Side-chain chemistry at an antibody interface with the ribonuclease P protein

This site on the bacterial ribonuclease P protein component posed the problem of binding a surface crowded with arginine and lysine. Their long, flexible side chains carry a positive charge at the tip of a hydrocarbon stem, and here they lay among small nonpolar patches spread over helices, strands and loops. The binder, an antibody Fv, had to accommodate both kinds of chemistry.

Target sequence: MLAAINRLTSREDFARVTRSPIRSTTHTLVGYLTNEPTLTTPKIGFVVSRAIGGSVTRHRVTRQLRHASKNALHILPQSSMVVVRATKREQDPHNEIPELFTSLNKKASR

Starting Fv: VH: QVQLVQSGAEVKKPGASVKVSCKGSGYTFKHYIMHWVRQAPGQRLEWIGEISSSSGSTKYNQKFKGRVTLTVDISASTAYMELSSLRSEDTAVYYCARIVYRHRELDEIWGQGTLVTVSS VL: DVVMTQSPLSLPVTPGEPASISCRSSQSVVGEEILSWINWYLQKPGQSPQLLIYGVSNRFSGVPDRFSGSGSGTDFTLKISRVEAEDVGVYYCMQLNFESGTFGQGTKVEIK

The predicted pose of the binder on its target:
């Protein structure tokens, strides 16, 4: 599971990150990234669309995304806040999350 | 000082297209969201859409879907809004507004507005 | 689409007195993990709109502390603790979500 220090929890931070121009899309995911100089490790939050299913399904999807994100943390800039929005049922989060994070990191570096 | 300077007023006939430019000057960050908003005479502000300079991603008010195109030319520091199939109801002042995060602060700057008049 | 309804639409004020403008959305736009972005703008006569409050309650840089925003769910409020003559104009609330943005009708504030 993604460690607590790597979890984005503030409602204000969620709103701020999702307004960032640094965005990327994979098959089922949309990612947003903003730079946060006070961080020494990335923070990641998740928004799972109601279109995906009921509460049980959305919790399961969130757990899968957290697991894949833990394994891909190293891709992200250390001073970053990221939000991952799931808009369709995941088919392969182990591949989509690294793809998404790589694209976000590349756009942040420009 | 960062400023947004929009192109000049335009008069168009119904069915034509208009392309409004919005040029940034001064020191600017390359990562921004540009919003477009209009205001018909005596009416409320109306959101047209937005474009990310970083990703090129766009969102459009459904009212304008199919008639509006937003673009950004980063090398020219200029955003464009093109509205096609103009109607008399499109007569309005069109504004651009740029949003930038800097040092945990949100910065938002508006252009001066561009009057577009659509009349036969 | 979300509809933003402002009240009142016209607000005559006396300088030095408080003023309050309300804005209601037709639906809660808050998902389980995300908030709507609610902004307040002032448009002075003959000028472009200027941002006062962003993200419900955050005062924009340079905006006097007599302006404050609050609210949650579907109900949002802009307060001016002591109105000054320079505060006249039309006030708009605006909602922005993942799909679109929507302005309220505007509240014209003027000195009575």
């Amino acid at each position: 599971m993604l460690a607590a220090i790597n979890r984005l929890t503030s409602r204000e931070d969620f709103a701020r990150v999702t307004r960032s121009p640094i965005r990327s899309t994979t098959h089922t995911l949309v990612g947003y990234l903003t730079n946060e100089p006070t961080l020494t490790t990335p923070k990641i939050g998740f928004v799972v669309s109601r279109a995906i299913g009921g509460s049980v399904t959305r919790h399961r999807v969130t757990r899968q995304l957290r697991h894949a994100s833990k394994n891909a943390l190293h891709i992200l800039p250390q001073s970053s806040m990221v939000v991952v929005r799931a808009t369709k049922r995941e088919q392969d989060p182990h591949n989509e999350i690294p793809e998404l994070f790589t694209s976000l990191n590349k756009k942040a570096s420009r | 000082q960062v400023q947004l300077v929009q192109s000049g007023a335009e008069v168009k006939k119904p069915g034509a297209s208009v392309k409004v430019s919005c040029k940034g000057s001064g020191y600017t960050f390359k990562h921004y969201i540009m919003h477009w908003v209009r205001q018909a005479p005596g009416q409320r502000l109306e959101w047209i859409g937005e474009i990310s300079s970083s990703s090129g991603s766009t969102k459009y008010n459904q009212k304008f879907k199919g008639r509006v195109t937003l673009t950004v030319d980063i090398s020219a520091s200029t955003a464009y809004m093109e509205l096609s199939s103009l109607r008399s109801e499109d007569t309005a002042v069109y504004y651009c507004a740029r949003i930038v995060y800097r040092h945990r602060e949100l910065d938002e700057i508006w252009g001066q507005g561009t009057l577009v008049t659509v009349s036969s | 689409d979300v509809v933003m309804t402002q009240s009142p639409l016209s607000l005559p004020v006396t300088p030095g007195e408080p003023a309050s403008i309300s804005c209601r959305s037709s639906q809660s736009v808050v998902g389980e993990e995300i908030l709507s972005w609610i902004n307040w703008y002032l448009q002075k006569p003959g000028q472009s709109p200027q941002l006062l409050i962003y993200g419900v309650s955050n005062r924009f840089s340079g905006v006097p502390d007599r302006f404050s925003g609050s609210g949650s769910g579907t109900d949002f409020t802009l307060k001016i603790s002591r109105v000054e003559a320079e505060d006249v104009g039309v006030y708009y609330c605006m909602q922005l979500n993942f799909e679109s943005g929507t302005f309220g009708q505007g509240t014209k504030v003027e000195i009575k």

All structures were generated by modelling, and all effects on binding were predicted from them rather than measured. Numbering runs sequentially along each chain shown.

At the start, heavy-chain I33, S52 and S54 gathered around target loop residue P21, while heavy-chain E50 formed salt bridges with target R19 and R23. Light-chain W37 rested on target helix residues A15 and R19, and light-chain F98 covered target T18, Y32 and R85. Each candidate was compared with the parent sequence, meaning the best design up to that point.

The first candidate combined heavy-chain I33Y and S54Y, and predicted affinity fell sharply. Both original residues, in CDR-H1 and CDR-H2 respectively, had lain against target P21. Two aromatic rings may have been too bulky there, but the complex could not be modelled with confidence, and neither edit could be blamed alone.

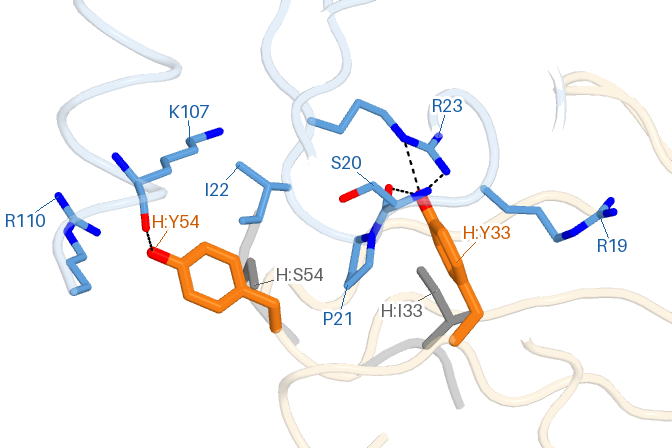
Heavy-chain I33Y and S54Y are shown with old side chains in gray, new ones in orange and target residues, including P21, I22 and R23, in blue. In every panel, a dashed line is a polar contact in that particular model; the discussion ignores those that don't recur across predictions.

Light-chain F98W, in CDR-L3, lowered predicted affinity. Phenylalanine had fitted against target T18, Y32 and R85, whereas tryptophan yielded no reliable pose. The larger ring system perhaps exceeded the available room, though there were no new contacts to confirm this.

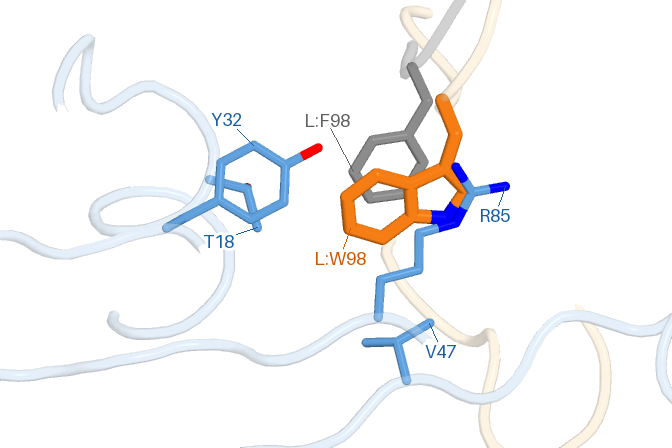
Light-chain F98W is shown with target T18, Y32, V47 and R85.

With light-chain F98L, predicted affinity held about steady. Leucine kept the contacts with target T18 and R85 but lost Y32, while light-chain E99 gained a salt bridge to target R85. A smaller hydrophobic residue seemed adequate, possibly helped by that charge pair. The starting Fv remained the parent sequence.

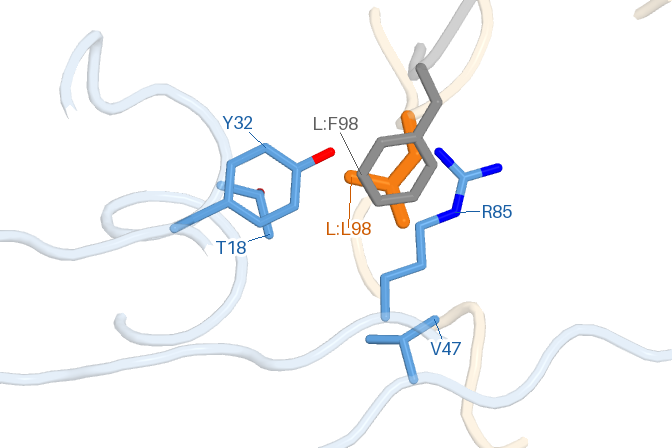
Light-chain F98L appears beside target T18, Y32, V47 and R85.

Heavy-chain S55D raised predicted affinity sharply. This CDR-H2 serine had only grazed target P21, R23 and K107, but aspartate settled against K107 and formed a salt bridge with it. Nearby, heavy-chain S54 exchanged its packing on target P21 for a hydrogen bond to that residue's backbone, and heavy-chain S57 gained hydrogen bonds to target R23. The acid probably both complemented the lysine and helped seat the loop. The edit was carried forward.

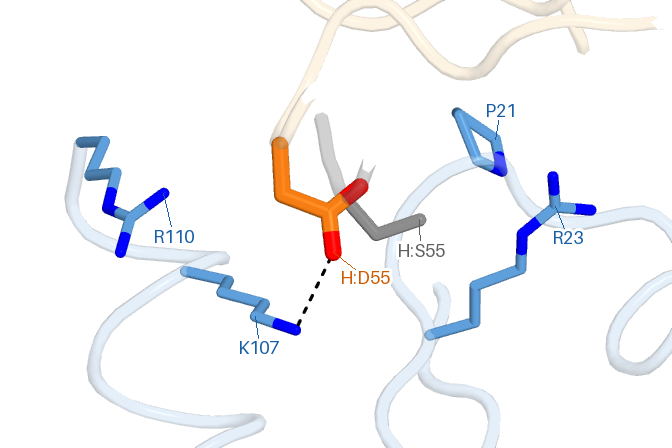
Heavy-chain S55D is shown among target P21, R23, K107 and R110.

Light-chain W37A made predicted affinity fall. The CDR-L1 tryptophan had covered target A15 and R19 and hydrogen-bonded to the A15 backbone, while alanine made no lasting contact. A new salt bridge from light-chain E32 to target R50 apparently could not replace the indole, which offers both a broad face and a hydrogen-bond donor.

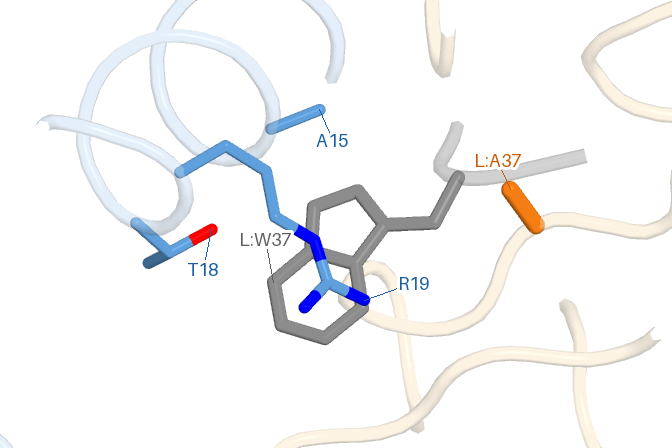
Light-chain W37A is drawn with target A15, T18 and R19.

After heavy-chain Y101R, in CDR-H3, predicted affinity fell steeply. Tyrosine had leaned on target R16, and the arginine candidate had no dependable binding geometry. Repulsion between the positive charges was a plausible cause, although it could be inferred only from the old contact.

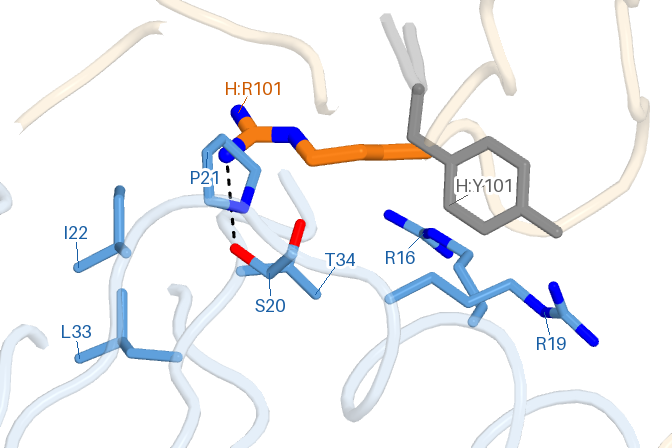
Heavy-chain Y101R appears with target residues including R16, R19 and P21.

Pairing heavy-chain K30T with light-chain F98L lowered predicted affinity. The CDR-H1 lysine had lain along target R110 and hydrogen-bonded to its backbone, whereas threonine merely brushed target P21. Leucine again lost target Y32, and light-chain W37 came away from target R19. The earlier neutral result for F98L cast suspicion on K30T, but that result came from a different parent sequence, so the attribution stayed uncertain.

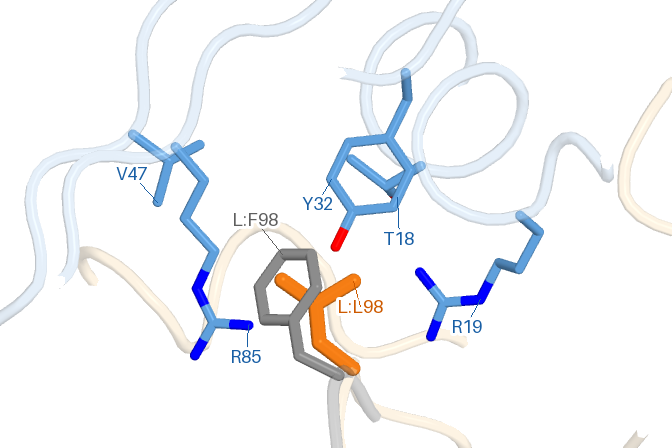
Light-chain F98L is shown with target T18, R19, Y32, V47 and R85.

For heavy-chain S52L, predicted affinity fell. Serine had hydrogen-bonded to the backbone of target P21. Leucine instead packed against target P21 and R23, and heavy-chain S57 lost its hydrogen bonds to R23. Added nonpolar contact seemed a poor exchange for this polar network in CDR-H2.

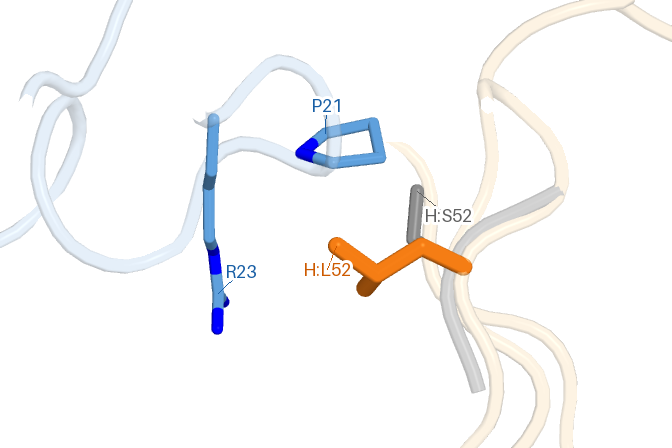
Heavy-chain S52L is drawn beside target P21 and R23.

Heavy-chain S54T and Y101D together raised predicted affinity. Threonine, with its extra methyl group, packed against target P21 in place of serine's hydrogen bonds to target P21 and R110. Aspartate gave up tyrosine's contact with target R16 and hydrogen-bonded to target R19 through its own backbone. Heavy-chain R102 also gained packing on target R16 and R19 and a hydrogen bond to the R19 backbone. An acid plausibly suited these arginines, but the two contributions could not be separated. Both edits entered the parent sequence.

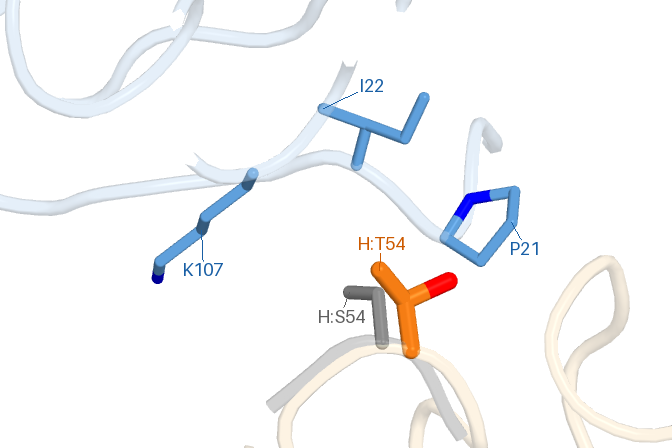
Heavy-chain S54T is shown with target P21, I22 and K107.

Light-chain F98Q brought a fall in predicted affinity. In this parent sequence phenylalanine touched target T18, V47 and R85, and glutamine retained only R85. Taken with the leucine and tryptophan candidates, this suggested a patch suited to a hydrophobic side chain of limited size.

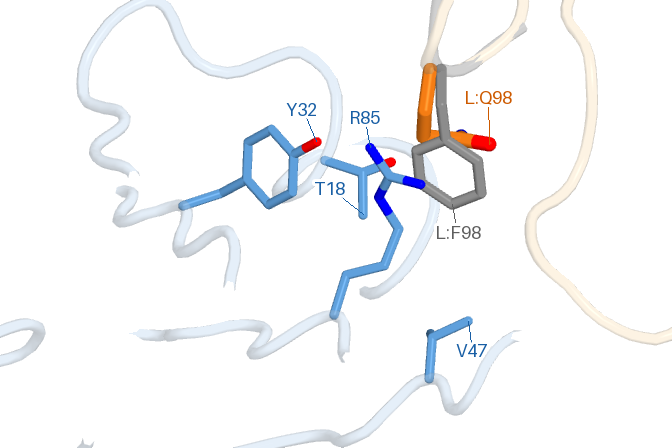
Light-chain F98Q appears among target T18, Y32, V47 and R85.

When heavy-chain R102E was combined with light-chain S36V, predicted affinity fell sharply. Glutamate stayed against target R16 but lost arginine's packing and hydrogen bond at target R19. The light-chain serine had only skimmed R19, and valine found no steady contact. Light-chain L35 and W37 also lost their hold on that arginine, although heavy-chain E50 gained a salt bridge to it. Disruption around target R19 may have outweighed the more complementary charge, with either edit potentially responsible.

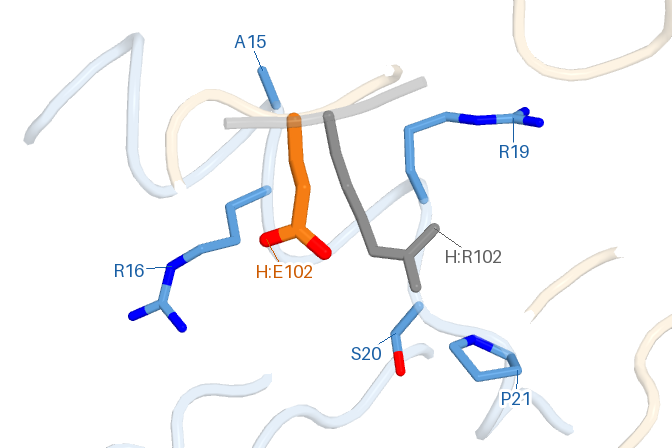
Heavy-chain R102E is shown with target A15, R16, R19, S20 and P21.

Heavy-chain T58D lowered predicted affinity. Both threonine and aspartate made only marginal contact with target R23, so the new CDR-H2 charge gained no salt bridge. Light-chain L35 lost its packing on target A15, but the contacts offered no clear explanation.

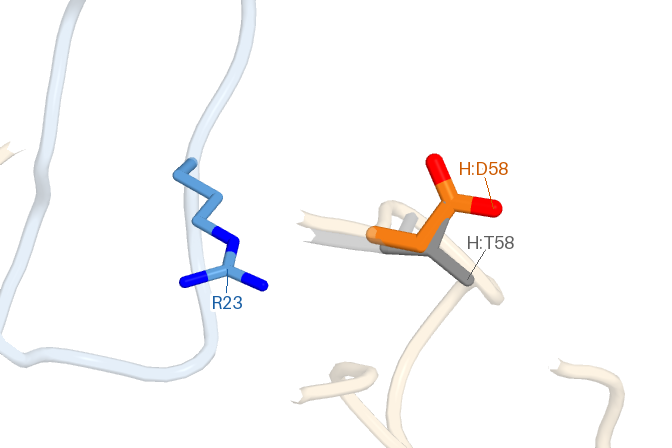
Heavy-chain T58D is drawn with target R23.

The candidate carrying heavy-chain I51E and light-chain L35G showed a large fall in predicted affinity. The CDR-L1 leucine had rested on target F14 and A15, with its backbone hydrogen-bonded to target R19, and glycine kept none of this. Heavy-chain position 51 scarcely reached target R23 with either side chain, while heavy-chain D101 and R102 lost contacts with the target helix. Glycine may have loosened its loop as well as removing packing, though a charge replacing isoleucine could also have disturbed the antibody.

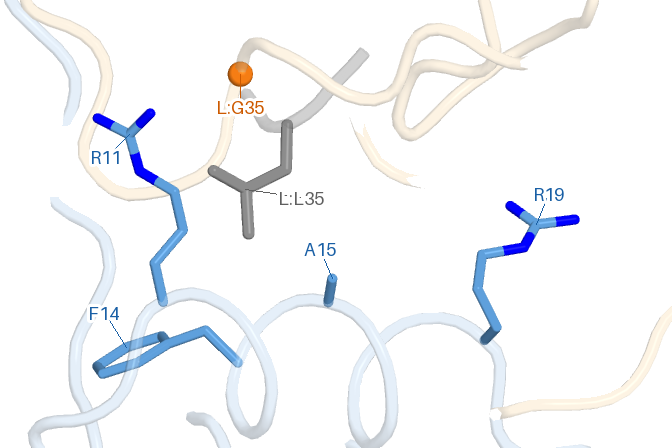
Light-chain L35G appears with target R11, F14, A15 and R19.

Heavy-chain I51V left predicted affinity essentially unchanged. Valine, like isoleucine, is branched and hydrophobic, and it hardly met target R23. Heavy-chain R102 lost its hydrogen bond to the target R19 backbone at no evident cost. The edit was not kept.

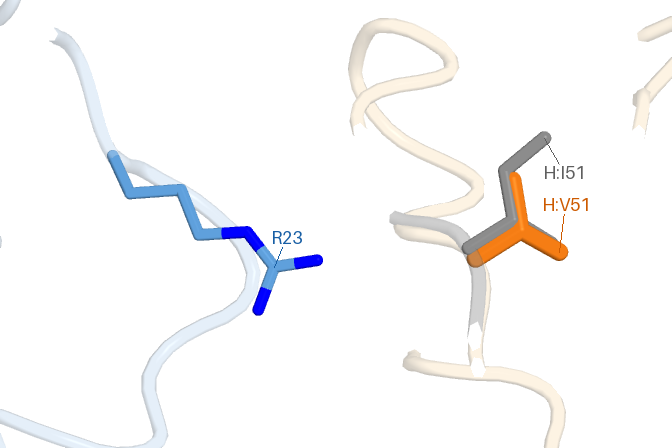
Heavy-chain I51V is shown beside target R23.

With light-chain L35I, predicted affinity fell. Isoleucine preserved the packing on target A15 and the backbone hydrogen bond to target R19, but no longer reached target F14. Because the two side chains are isomers, shape was the likely issue: leucine branches farther from the backbone. A new backbone hydrogen bond from light-chain L96 to target R19 did not make up the difference.

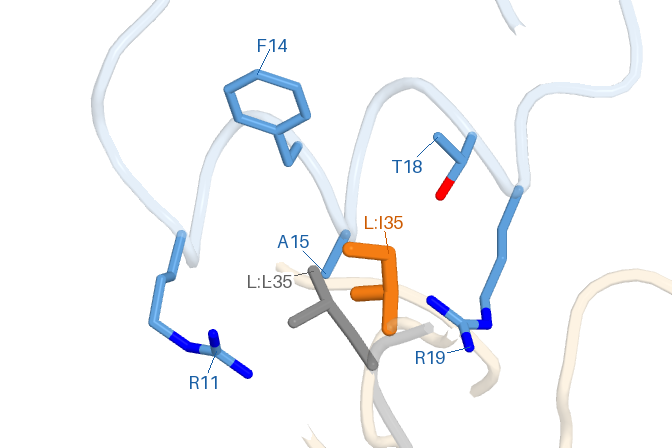
Light-chain L35I is drawn with target R11, F14, A15, T18 and R19.

Heavy-chain I99E made predicted affinity rise. This CDR-H3 isoleucine had no consistent target contact, whereas glutamate formed a salt bridge with target R19. Heavy-chain E50 gained a bridge to the same arginine, and heavy-chain H31 and T54 gained packing on target I22. Pairing R19 with acids apparently outweighed the loss of its hydrogen bonds to heavy-chain D101 and R102, and of the latter's packing on target R16. The edit joined the parent sequence.

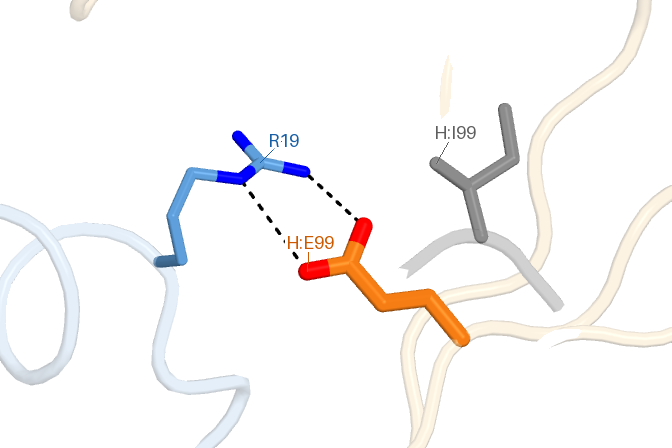
Heavy-chain I99E is shown with target R19, with the old binder laid onto the new pose.

Heavy-chain Y32R with light-chain E99Y kept predicted affinity about level. Heavy-chain position 32 stayed at the fringe of target P21, while the light-chain tyrosine turned a glancing contact with target R85 into a hydrogen bond. Heavy-chain H31 and T54 gained hydrogen bonds to the target backbone, but heavy-chain D101 lost a salt bridge with target R16. Gains and losses may have cancelled, and neither edit was retained.

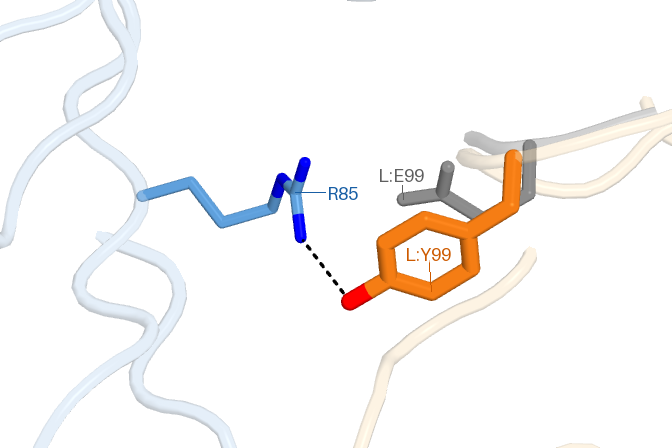
Light-chain E99Y appears beside target R85.

The best design overall carried heavy-chain S54T, S55D, I99E and Y101D with an unchanged light chain. Its predicted affinity was far above that of the starting Fv, and its interface was modelled with confidence.

Final Fv: VH: QVQLVQSGAEVKKPGASVKVSCKGSGYTFKHYIMHWVRQAPGQRLEWIGEISSTDGSTKYNQKFKGRVTLTVDISASTAYMELSSLRSEDTAVYYCAREVDRHRELDEIWGQGTLVTVSS VL: DVVMTQSPLSLPVTPGEPASISCRSSQSVVGEEILSWINWYLQKPGQSPQLLIYGVSNRFSGVPDRFSGSGSGTDFTLKISRVEAEDVGVYYCMQLNFESGTFGQGTKVEIK

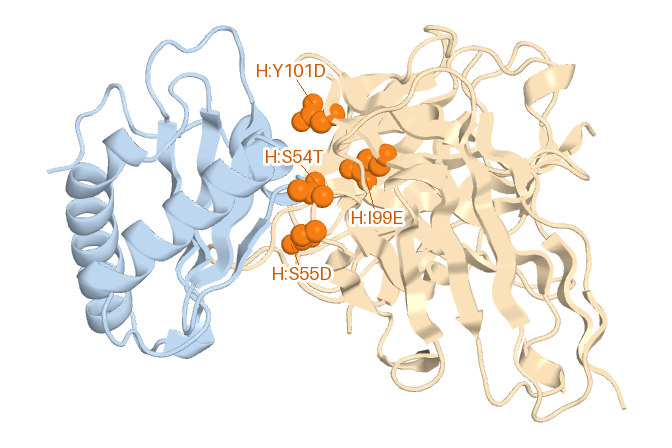
The whole final complex is shown with the target in pale blue, the binder in pale orange and the side chains that differ from the start as orange spheres.

The predictions favored acids placed within reach of particular basic residues: heavy-chain D55 at target K107, and heavy-chain E99 alongside E50 at target R19. Heavy-chain D101 paired with target R16 in the final model, although its benefit was seen only together with heavy-chain T54. Around target P21 and R23, the favored arrangement used small hydroxyl-bearing residues at heavy-chain positions 52, 54 and 57. On the light chain, the predictions favored closely fitted hydrophobic groups, with leucine at 35 against target F14, tryptophan at 37 across the target helix, and phenylalanine at 98, where leucine was tolerated as a lone edit.

They argued against arginine at heavy-chain 101, bulky side chains around target P21, the removal of light-chain packing groups, and a larger or polar residue at light-chain 98. Negative charge alone was not enough, since the candidates with acids at heavy-chain 51, 58 or 102 all lost predicted affinity, two of them alongside another edit. An added acid was favored where it could find a charged partner while the surrounding packing stayed largely intact.